# Side-chain swaps in a minibinder against a halobacterial blue copper protein

The target was a blue (type 1) copper domain-containing protein from Halobacteria.

Target sequence: MAQDNPVSRRTALKLTGAAASTALVAGCSGGNGDGNGNGDSEDGIEIESGADIRFSGQTSSWDGLEPSSIEGESNPTLILTEGEDYTIGWTEGDGSGHNMQIRDDSGEVLDDLTTGEPVEEPDESQILEITANSDMATYRCEPHTGMEGDIQVE

Starting 63-residue minibinder: SNLDPKLMAFYFYLYLKMMGYNADERTREMVVEMIRQDPEAYRDLYLKVRAIVKAERRRRAQQ

Predicted structure:
Amino acid sequence: MAQDNPVSRRTALKLTGAAASTALVAGCSGGNGDGNGNGDSEDGIEIESGADIRFSGQTSSWDGLEPSSIEGESNPTLILTEGEDYTIGWTEGDGSGHNMQIRDDSGEVLDDLTTGEPVEEPDESQILEITANSDMATYRCEPHTGMEGDIQVE
Amino acid sequence: SNLDPKLMAFYFYLYLKMMGYNADERTREMVVEMIRQDPEAYRDLYLKVRAIVKAERRRRAQQ
Repeated sequence: MAQDNPVSRRTALKLTGAAASTALVAGCSGGNGDGNGNGDSEDGIEIESGADIRFSGQTSSWDGLEPSSIEGESNPTLILTEGEDYTIGWTEGDGSGHNMQIRDDSGEVLDDLTTGEPVEEPDESQILEITANSDMATYRCEPHTGMEGDIQVE
Repeated sequence: SNLDPKLMAFYFYLYLKMMGYNADERTREMVVEMIRQDPEAYRDLYLKVRAIVKAERRRRAQQ
């Protein structure tokens, strides 16, 4: 087995993974999957064509900053107009590492619509230029599953 | 710089997958809860794992 490094560190990682899997099998996960109670806003918020959409990245949610229609909303459902151009991203964070991805309804990152590796302090790299199309289903932080909102293209 | 259990668990999860373990989203949730009990205990491991995972993801993105 791995005898080239301190056994305690590699063993701790393997035990962490094994313990997590074992605890999942032996015990009830409090989460029961993410479907229960996480159906954020059922109503979407219409976004003006050409808008710059901005969020505050808070580990548990994307909190709206711009446009004013989403200000203060957590994980708002965005209604976009097909074929129109938007920018979407985040300009404030909570000190944790975040990124933003646009995903399809299979959960796959659409094309190259990702800001890349998570960063703690957002800059221009965290702003995506998009043309709305019906394949777009969600905007999401890759490391933080609670930071996800729906996109509806009409 | 901050010890965020969800971010730490994300990198541990990716590392487990790199090592060939069959890990899923429920694995991530359980790892989050374990880290929450004592985030500082995982700091050194997290920094090492993060560096490894970031290097691997950068290499794959360049190919």

All structures and outcomes described here were predicted by computation, and none was tested experimentally.

## 1. Leucine 16 to arginine

Swapping leucine 16 to arginine, in the binder's first helix, was predicted to weaken binding greatly. Leu16 had made no stable contact with the target, yet the variant could not be placed on it reliably. A charge here may have disturbed the packing of the binder's own helices. The starting design remained the baseline.

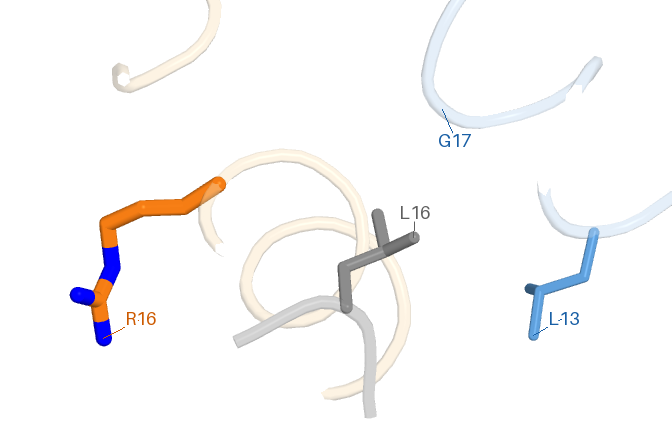
Leucine 16 to arginine, overlaid on the baseline pose, with the old side chain in gray, the new one in orange, and target Leu13 and Gly17 in blue. Dashes in these pictures mark polar contacts in a single prediction; some don't hold up in repeat predictions, and the text doesn't count them.

## 2. Phenylalanine 10 to isoleucine

Changing phenylalanine 10 to isoleucine gave a large predicted loss and was discarded. From the first helix, Phe10 had rested against target Glu142 and Pro143, whereas the variant had no well-defined binding mode. Aromatic rings stack well on proline, and a shorter, branched side chain probably could not replace that flat face.

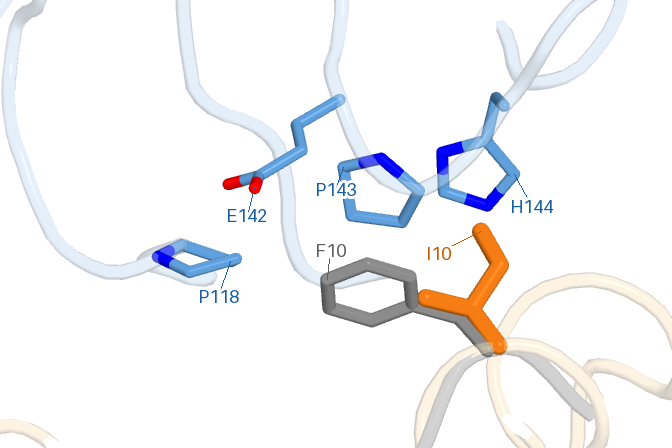
Phenylalanine 10 to isoleucine, overlaid on the baseline pose beside target Pro118, Glu142, Pro143 and His144.

## 3. Threonine 27 to isoleucine

Predicted binding fell sharply with the swap of threonine 27 to isoleucine in the second helix, and the baseline stood. Thr27 had no consistent target partner, so lost contacts did not explain why the variant's position on the target became uncertain.

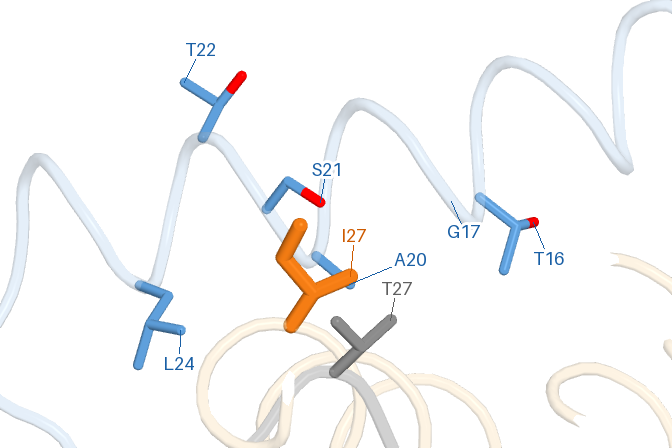
Threonine 27 to isoleucine, overlaid on the baseline pose near target Thr16, Ser21 and Thr22.

## 4. Phenylalanine 10 to aspartate

The swap of phenylalanine 10 to aspartate brought a large predicted loss and was dropped. No credible complex emerged. Aspartate removed the ring that had covered target Pro143 and would have put a negative charge beside target Glu142, either of which could have been costly.

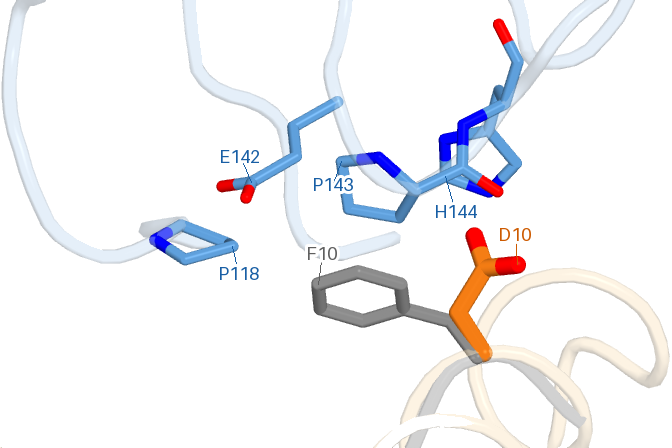
Phenylalanine 10 to aspartate, overlaid on the baseline pose beside target Glu142, Pro143 and His144.

## 5. Phenylalanine 10 to arginine

Changing phenylalanine 10 to arginine was predicted to weaken binding severely, leaving the baseline unchanged. Although arginine could in principle pair with target Glu142, the variant found no reliable placement. With both charges faring poorly, the site appeared to depend on the ring's packing more than on electrostatics.

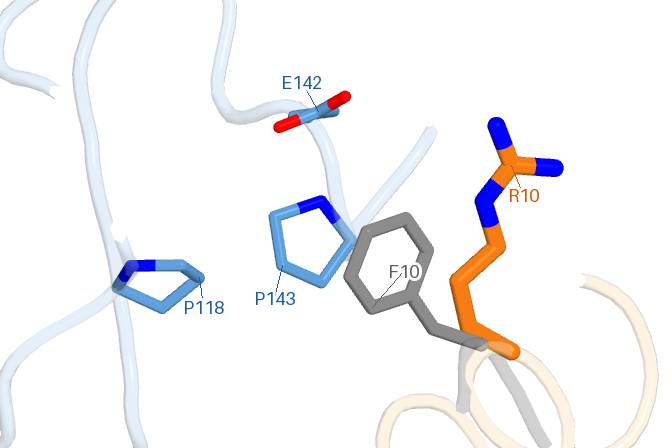
Phenylalanine 10 to arginine, overlaid on the baseline pose beside target Pro118, Glu142 and Pro143.

## 6. Leucine 45 to glutamate

Swapping leucine 45 to glutamate, in the third helix, was predicted to strengthen binding, and the variant became the baseline. Leu45 had lacked a lasting target contact. Glu45 lay against target Val7 and Thr11 and hydrogen-bonded to the Ser8 backbone and the Ser8 and Thr11 side chains. A carboxylate can accept hydrogen bonds from such amide and hydroxyl groups, which leucine cannot.

The binder also shifted, bringing its Tyr15 onto target Pro6 and its Leu16 and Tyr21 onto target Thr16. This added packing may have contributed to the gain.

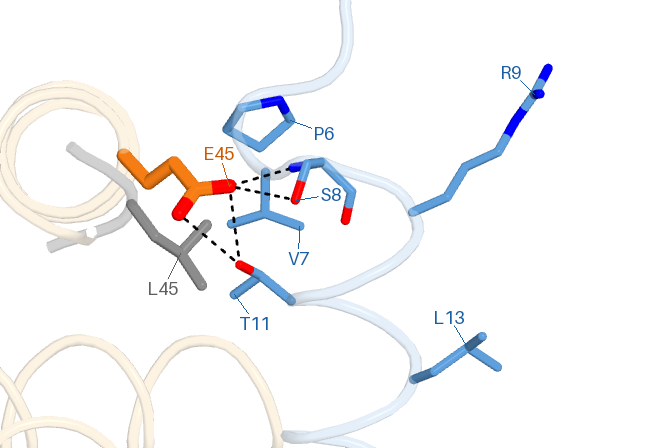
Leucine 45 to glutamate, with target Pro6, Val7, Ser8 and Thr11.

## 7. Valine 31 to leucine

A predicted loss followed the swap of valine 31 to leucine in the second helix, so valine was kept. Val31 had sat against target Leu15, whereas Leu31 met target Ala18. Binder Arg26 gained contact with target Val25, but binder Met34 also left Leu15. The longer side chain seemed to loosen the fit around that target leucine.

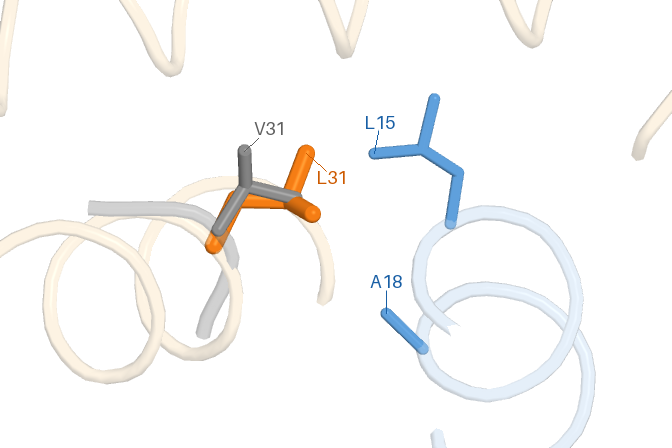
Valine 31 to leucine, with target Leu15 and Ala18.

## 8. Methionine 30 to tyrosine

Changing methionine 30 to tyrosine produced a large predicted loss and was not retained. This second-helix position exchanged its contacts with target Ala18 and Ser21 for packing against target Leu15. Binder Thr27 came away from target Ala19, and binder Val49 from target Pro6. A rigid ring probably followed the target helix less closely than flexible methionine had.

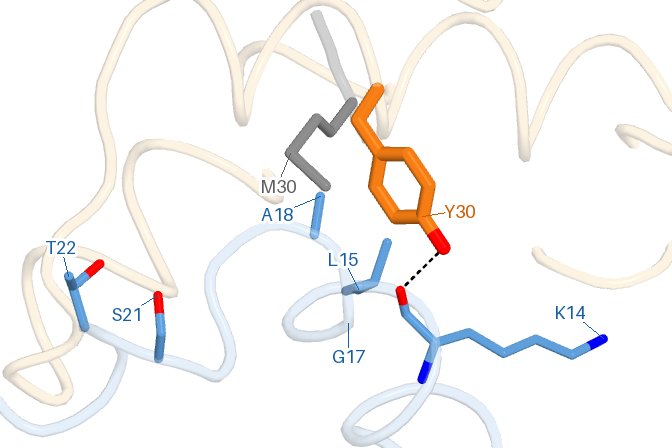
Methionine 30 to tyrosine, with target Leu15, Ala18 and Ser21.

## 9. Aspartate 4 to serine

The swap of aspartate 4 to serine was predicted to weaken binding greatly and was set aside. From the binder's N-terminal loop, Asp4 had touched target Ser96 and hydrogen-bonded to it and to target His144. The variant had no dependable binding mode, suggesting that a shorter, uncharged side chain could not maintain this anchor.

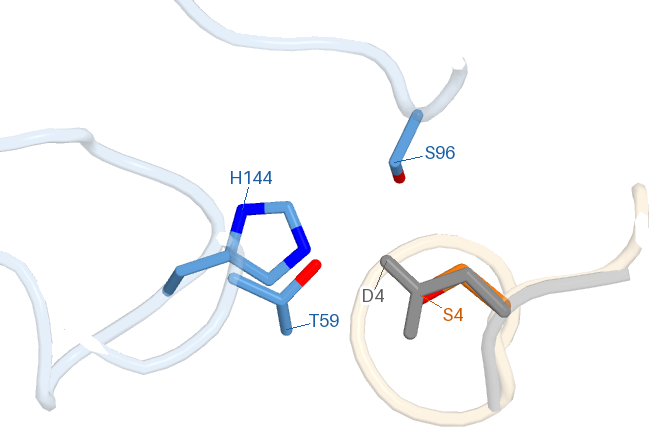
Aspartate 4 to serine, overlaid on the baseline pose near target Thr59, Ser96 and His144.

## 10. Lysine 54 to valine

Swapping lysine 54 to valine in the third helix gave a large predicted gain, and Val54 joined Glu45 in the baseline. Lys54 had only grazed target Glu117 and Pro118, forming no salt bridge despite its charge. Val54 packed against Glu117, and binder Arg50 gained a salt bridge to target Glu120. A compact nonpolar group may have suited the carbon stem of Glu117 better than a long, mobile lysine.

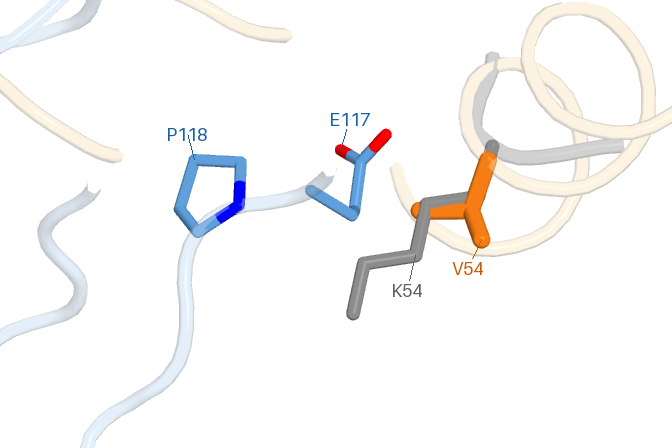
Lysine 54 to valine, with target Glu117 and Pro118.

## 11. Glutamate 45 to methionine

Changing glutamate 45 to methionine was predicted to weaken binding, and glutamate stayed. Methionine gave up the hydrogen bonds to target Ser8 and Thr11 and settled on target Leu15. The binder moved, separating its Tyr21, Arg26 and Thr27 from target Thr16, Thr22 and Ala18, respectively. Similar length was apparently insufficient without the carboxylate.

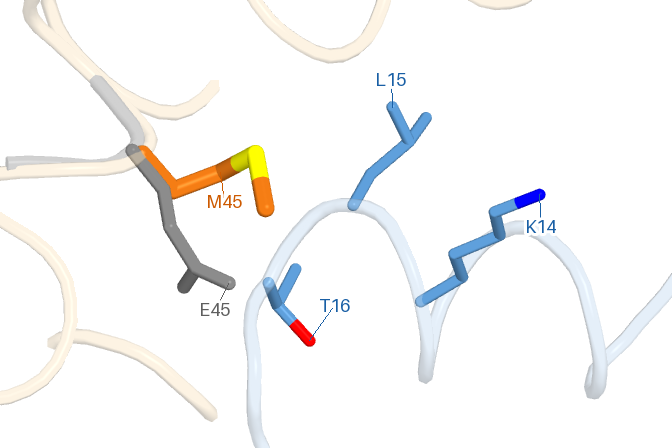
Glutamate 45 to methionine, with the old binder overlaid on the new pose near target Lys14, Leu15 and Thr16.

## 12. Glutamate 45 to leucine

Returning glutamate 45 to leucine gave a predicted loss and was not kept. Leu45 merely brushed target Leu15, and in the shifted complex binder Tyr15, Leu16 and Thr27 lost their respective contacts with target Pro6, Thr16 and Ala18. The glutamate's hydrogen bonds thus seemed to position the binder even with Val54 present.

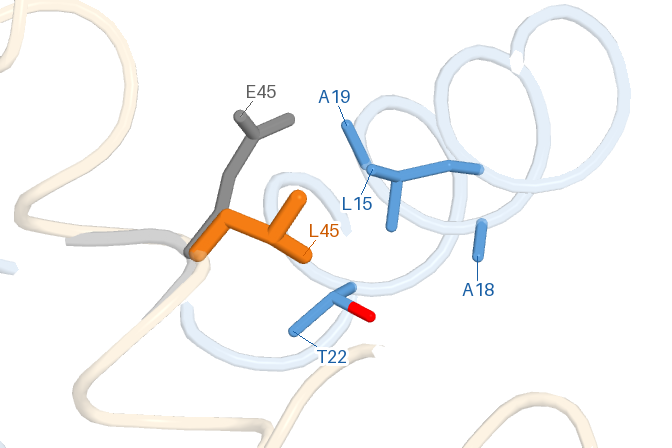
Glutamate 45 to leucine, with the old binder overlaid on the new pose near target Leu15, Ala18, Ala19 and Thr22.

## 13. Lysine 6 to glutamate

The swap of lysine 6 to glutamate, in the first helix, was predicted to strengthen binding and was carried into the baseline. Glu6 preserved the lysine's packing against target His144 and added hydrogen bonds to the backbone and side chain of target Thr145. The gain plausibly came from offering an acceptor to this loop, where lysine's side chain could only donate.

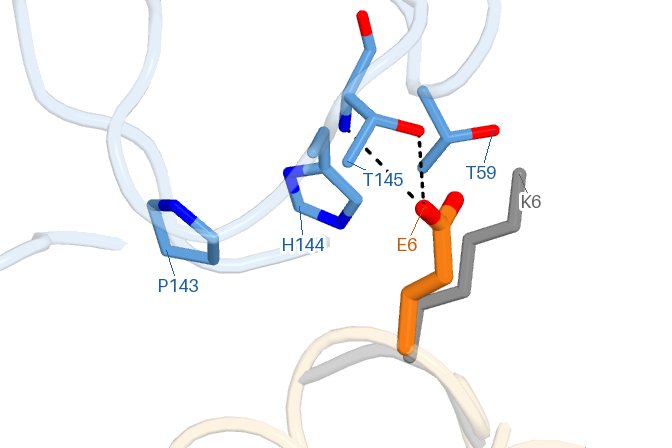
Lysine 6 to glutamate, with target Thr59, Pro143, His144 and Thr145.

## 14. Phenylalanine 10 to isoleucine

On the updated baseline, changing phenylalanine 10 to isoleucine again brought a large predicted loss and was discarded. Ile10 still met target Glu142 and Pro143, and binder Leu7 gained contact with target Pro118. However, binder Asp4 lost its packing against target Ser96, and binder Glu6 its hydrogen bonds to target Thr145. The ring may therefore have helped hold these nearby anchors in register.

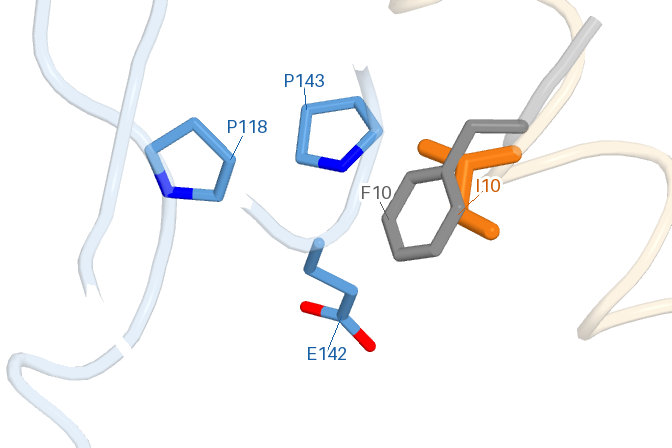
Phenylalanine 10 to isoleucine, with target Pro118, Glu142 and Pro143.

## 15. Tyrosine 11 to valine

Binding was predicted to weaken on swapping tyrosine 11 to valine, so the baseline held. Tyr11 had extended from the first helix to lie against target Glu117 and hydrogen-bond to it. Valine, shorter and without a hydroxyl, made no persistent contact. Binder Leu7 also left target Gly97, and binder Arg50 lost its hydrogen bond to the target Pro118 backbone, suggesting a wider loosening.

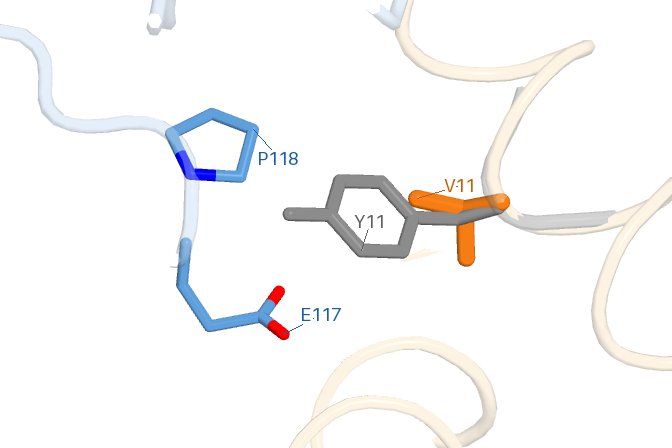
Tyrosine 11 to valine, with target Glu117 and Pro118.

## 16. Phenylalanine 10 to tryptophan

Changing phenylalanine 10 to tryptophan resulted in a predicted loss, and phenylalanine was retained. Trp10 kept the contacts with target Glu142 and Pro143 and also reached target Pro118. Yet binder Leu7 parted from target Gly97, while binder Arg28 and Arg50 lost hydrogen bonds to the backbones of Glu142 and Pro118, respectively. The larger ring may have wedged the surrounding surfaces apart.

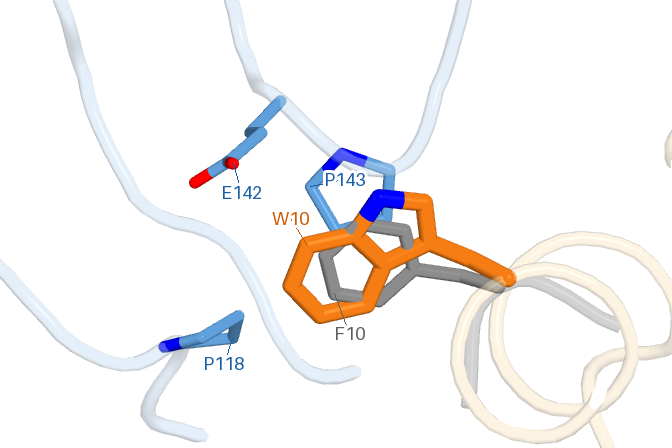
Phenylalanine 10 to tryptophan, with target Pro118, Glu142 and Pro143.

## 17. Aspartate 24 to alanine

Swapping aspartate 24 to alanine left predicted binding essentially unchanged, and the swap was not adopted. In the loop between the binder's first two helices, either residue only skimmed target Thr22, so the carboxylate appeared to contribute little.

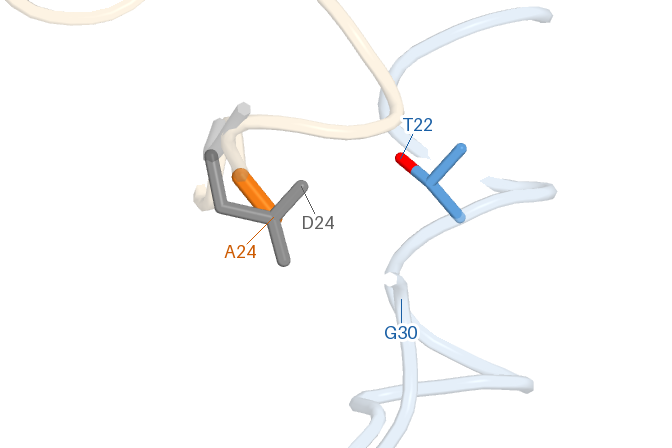
Aspartate 24 to alanine, with target Thr22 and Gly30.

## 18. Glutamate 29 to isoleucine

The swap of glutamate 29 to isoleucine was predicted to be roughly neutral, and the baseline remained. Neither side chain engaged the target consistently from this second-helix position. Binder Arg26 lost its packing against target Thr22, and binder Thr27 its hydrogen bond to the same residue, at no evident net cost.

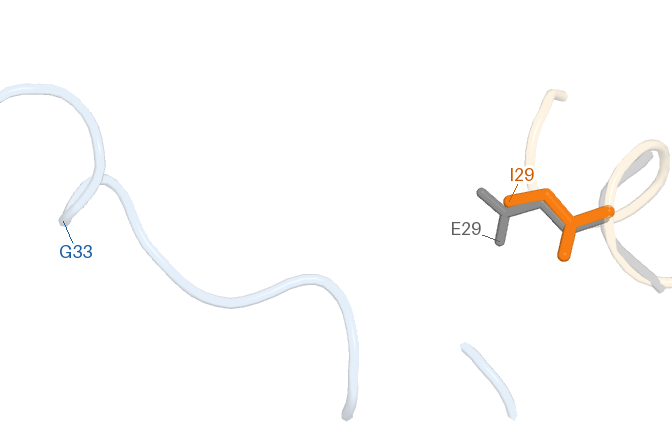
Glutamate 29 to isoleucine, with target Gly33.

## The final design and what the predictions favored

The best design came from trial 13 and combined lysine 6 to glutamate, leucine 45 to glutamate and lysine 54 to valine. It was predicted to bind far more strongly than the starting design, through a confidently modelled interface.

Final sequence: SNLDPELMAFYFYLYLKMMGYNADERTREMVVEMIRQDPEAYRDEYLKVRAIVVAERRRRAQQ

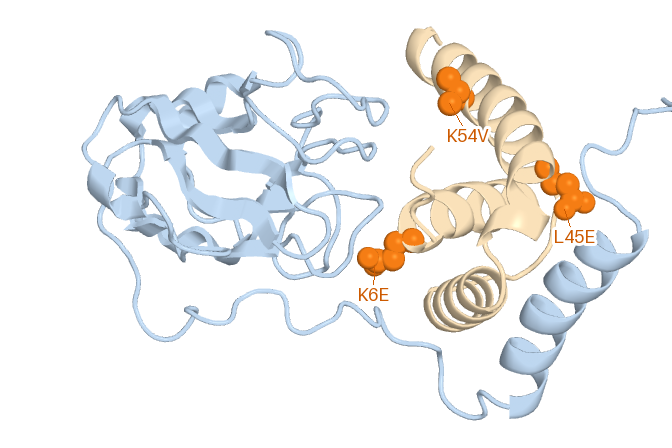
The final complex, with the target in pale blue, the binder in pale orange and the side chains that differ from the start as orange spheres.

Against the target's loop from Glu142 to Thr145 and nearby Ser96, the predictions favored phenylalanine at binder position 10, supported by carboxylates at positions 4 and 6. Around target Glu117, they favored a hydrogen-bonding tyrosine at position 11 and a compact valine at 54. Binder Arg50 and Arg57 formed salt bridges with target glutamates there, although neither was varied.

Along the target's N-terminal segment, the preferred binder had glutamate at position 45, bonding to target Ser8 and Thr11, with flexible methionine at 30 and small valine at 31 against the target helix. Binder Leu16 and Thr27 also lined that helix in the final model, whereas positions 24 and 29 tolerated the swaps tried.

The predictions argued against charged, branched or larger residues at binder position 10, shorter side chains at 4 and 11, and added bulk at 30 and 31. They likewise disfavored arginine at 16, isoleucine at 27, nonpolar residues at 45, and lysine at 6 or 54.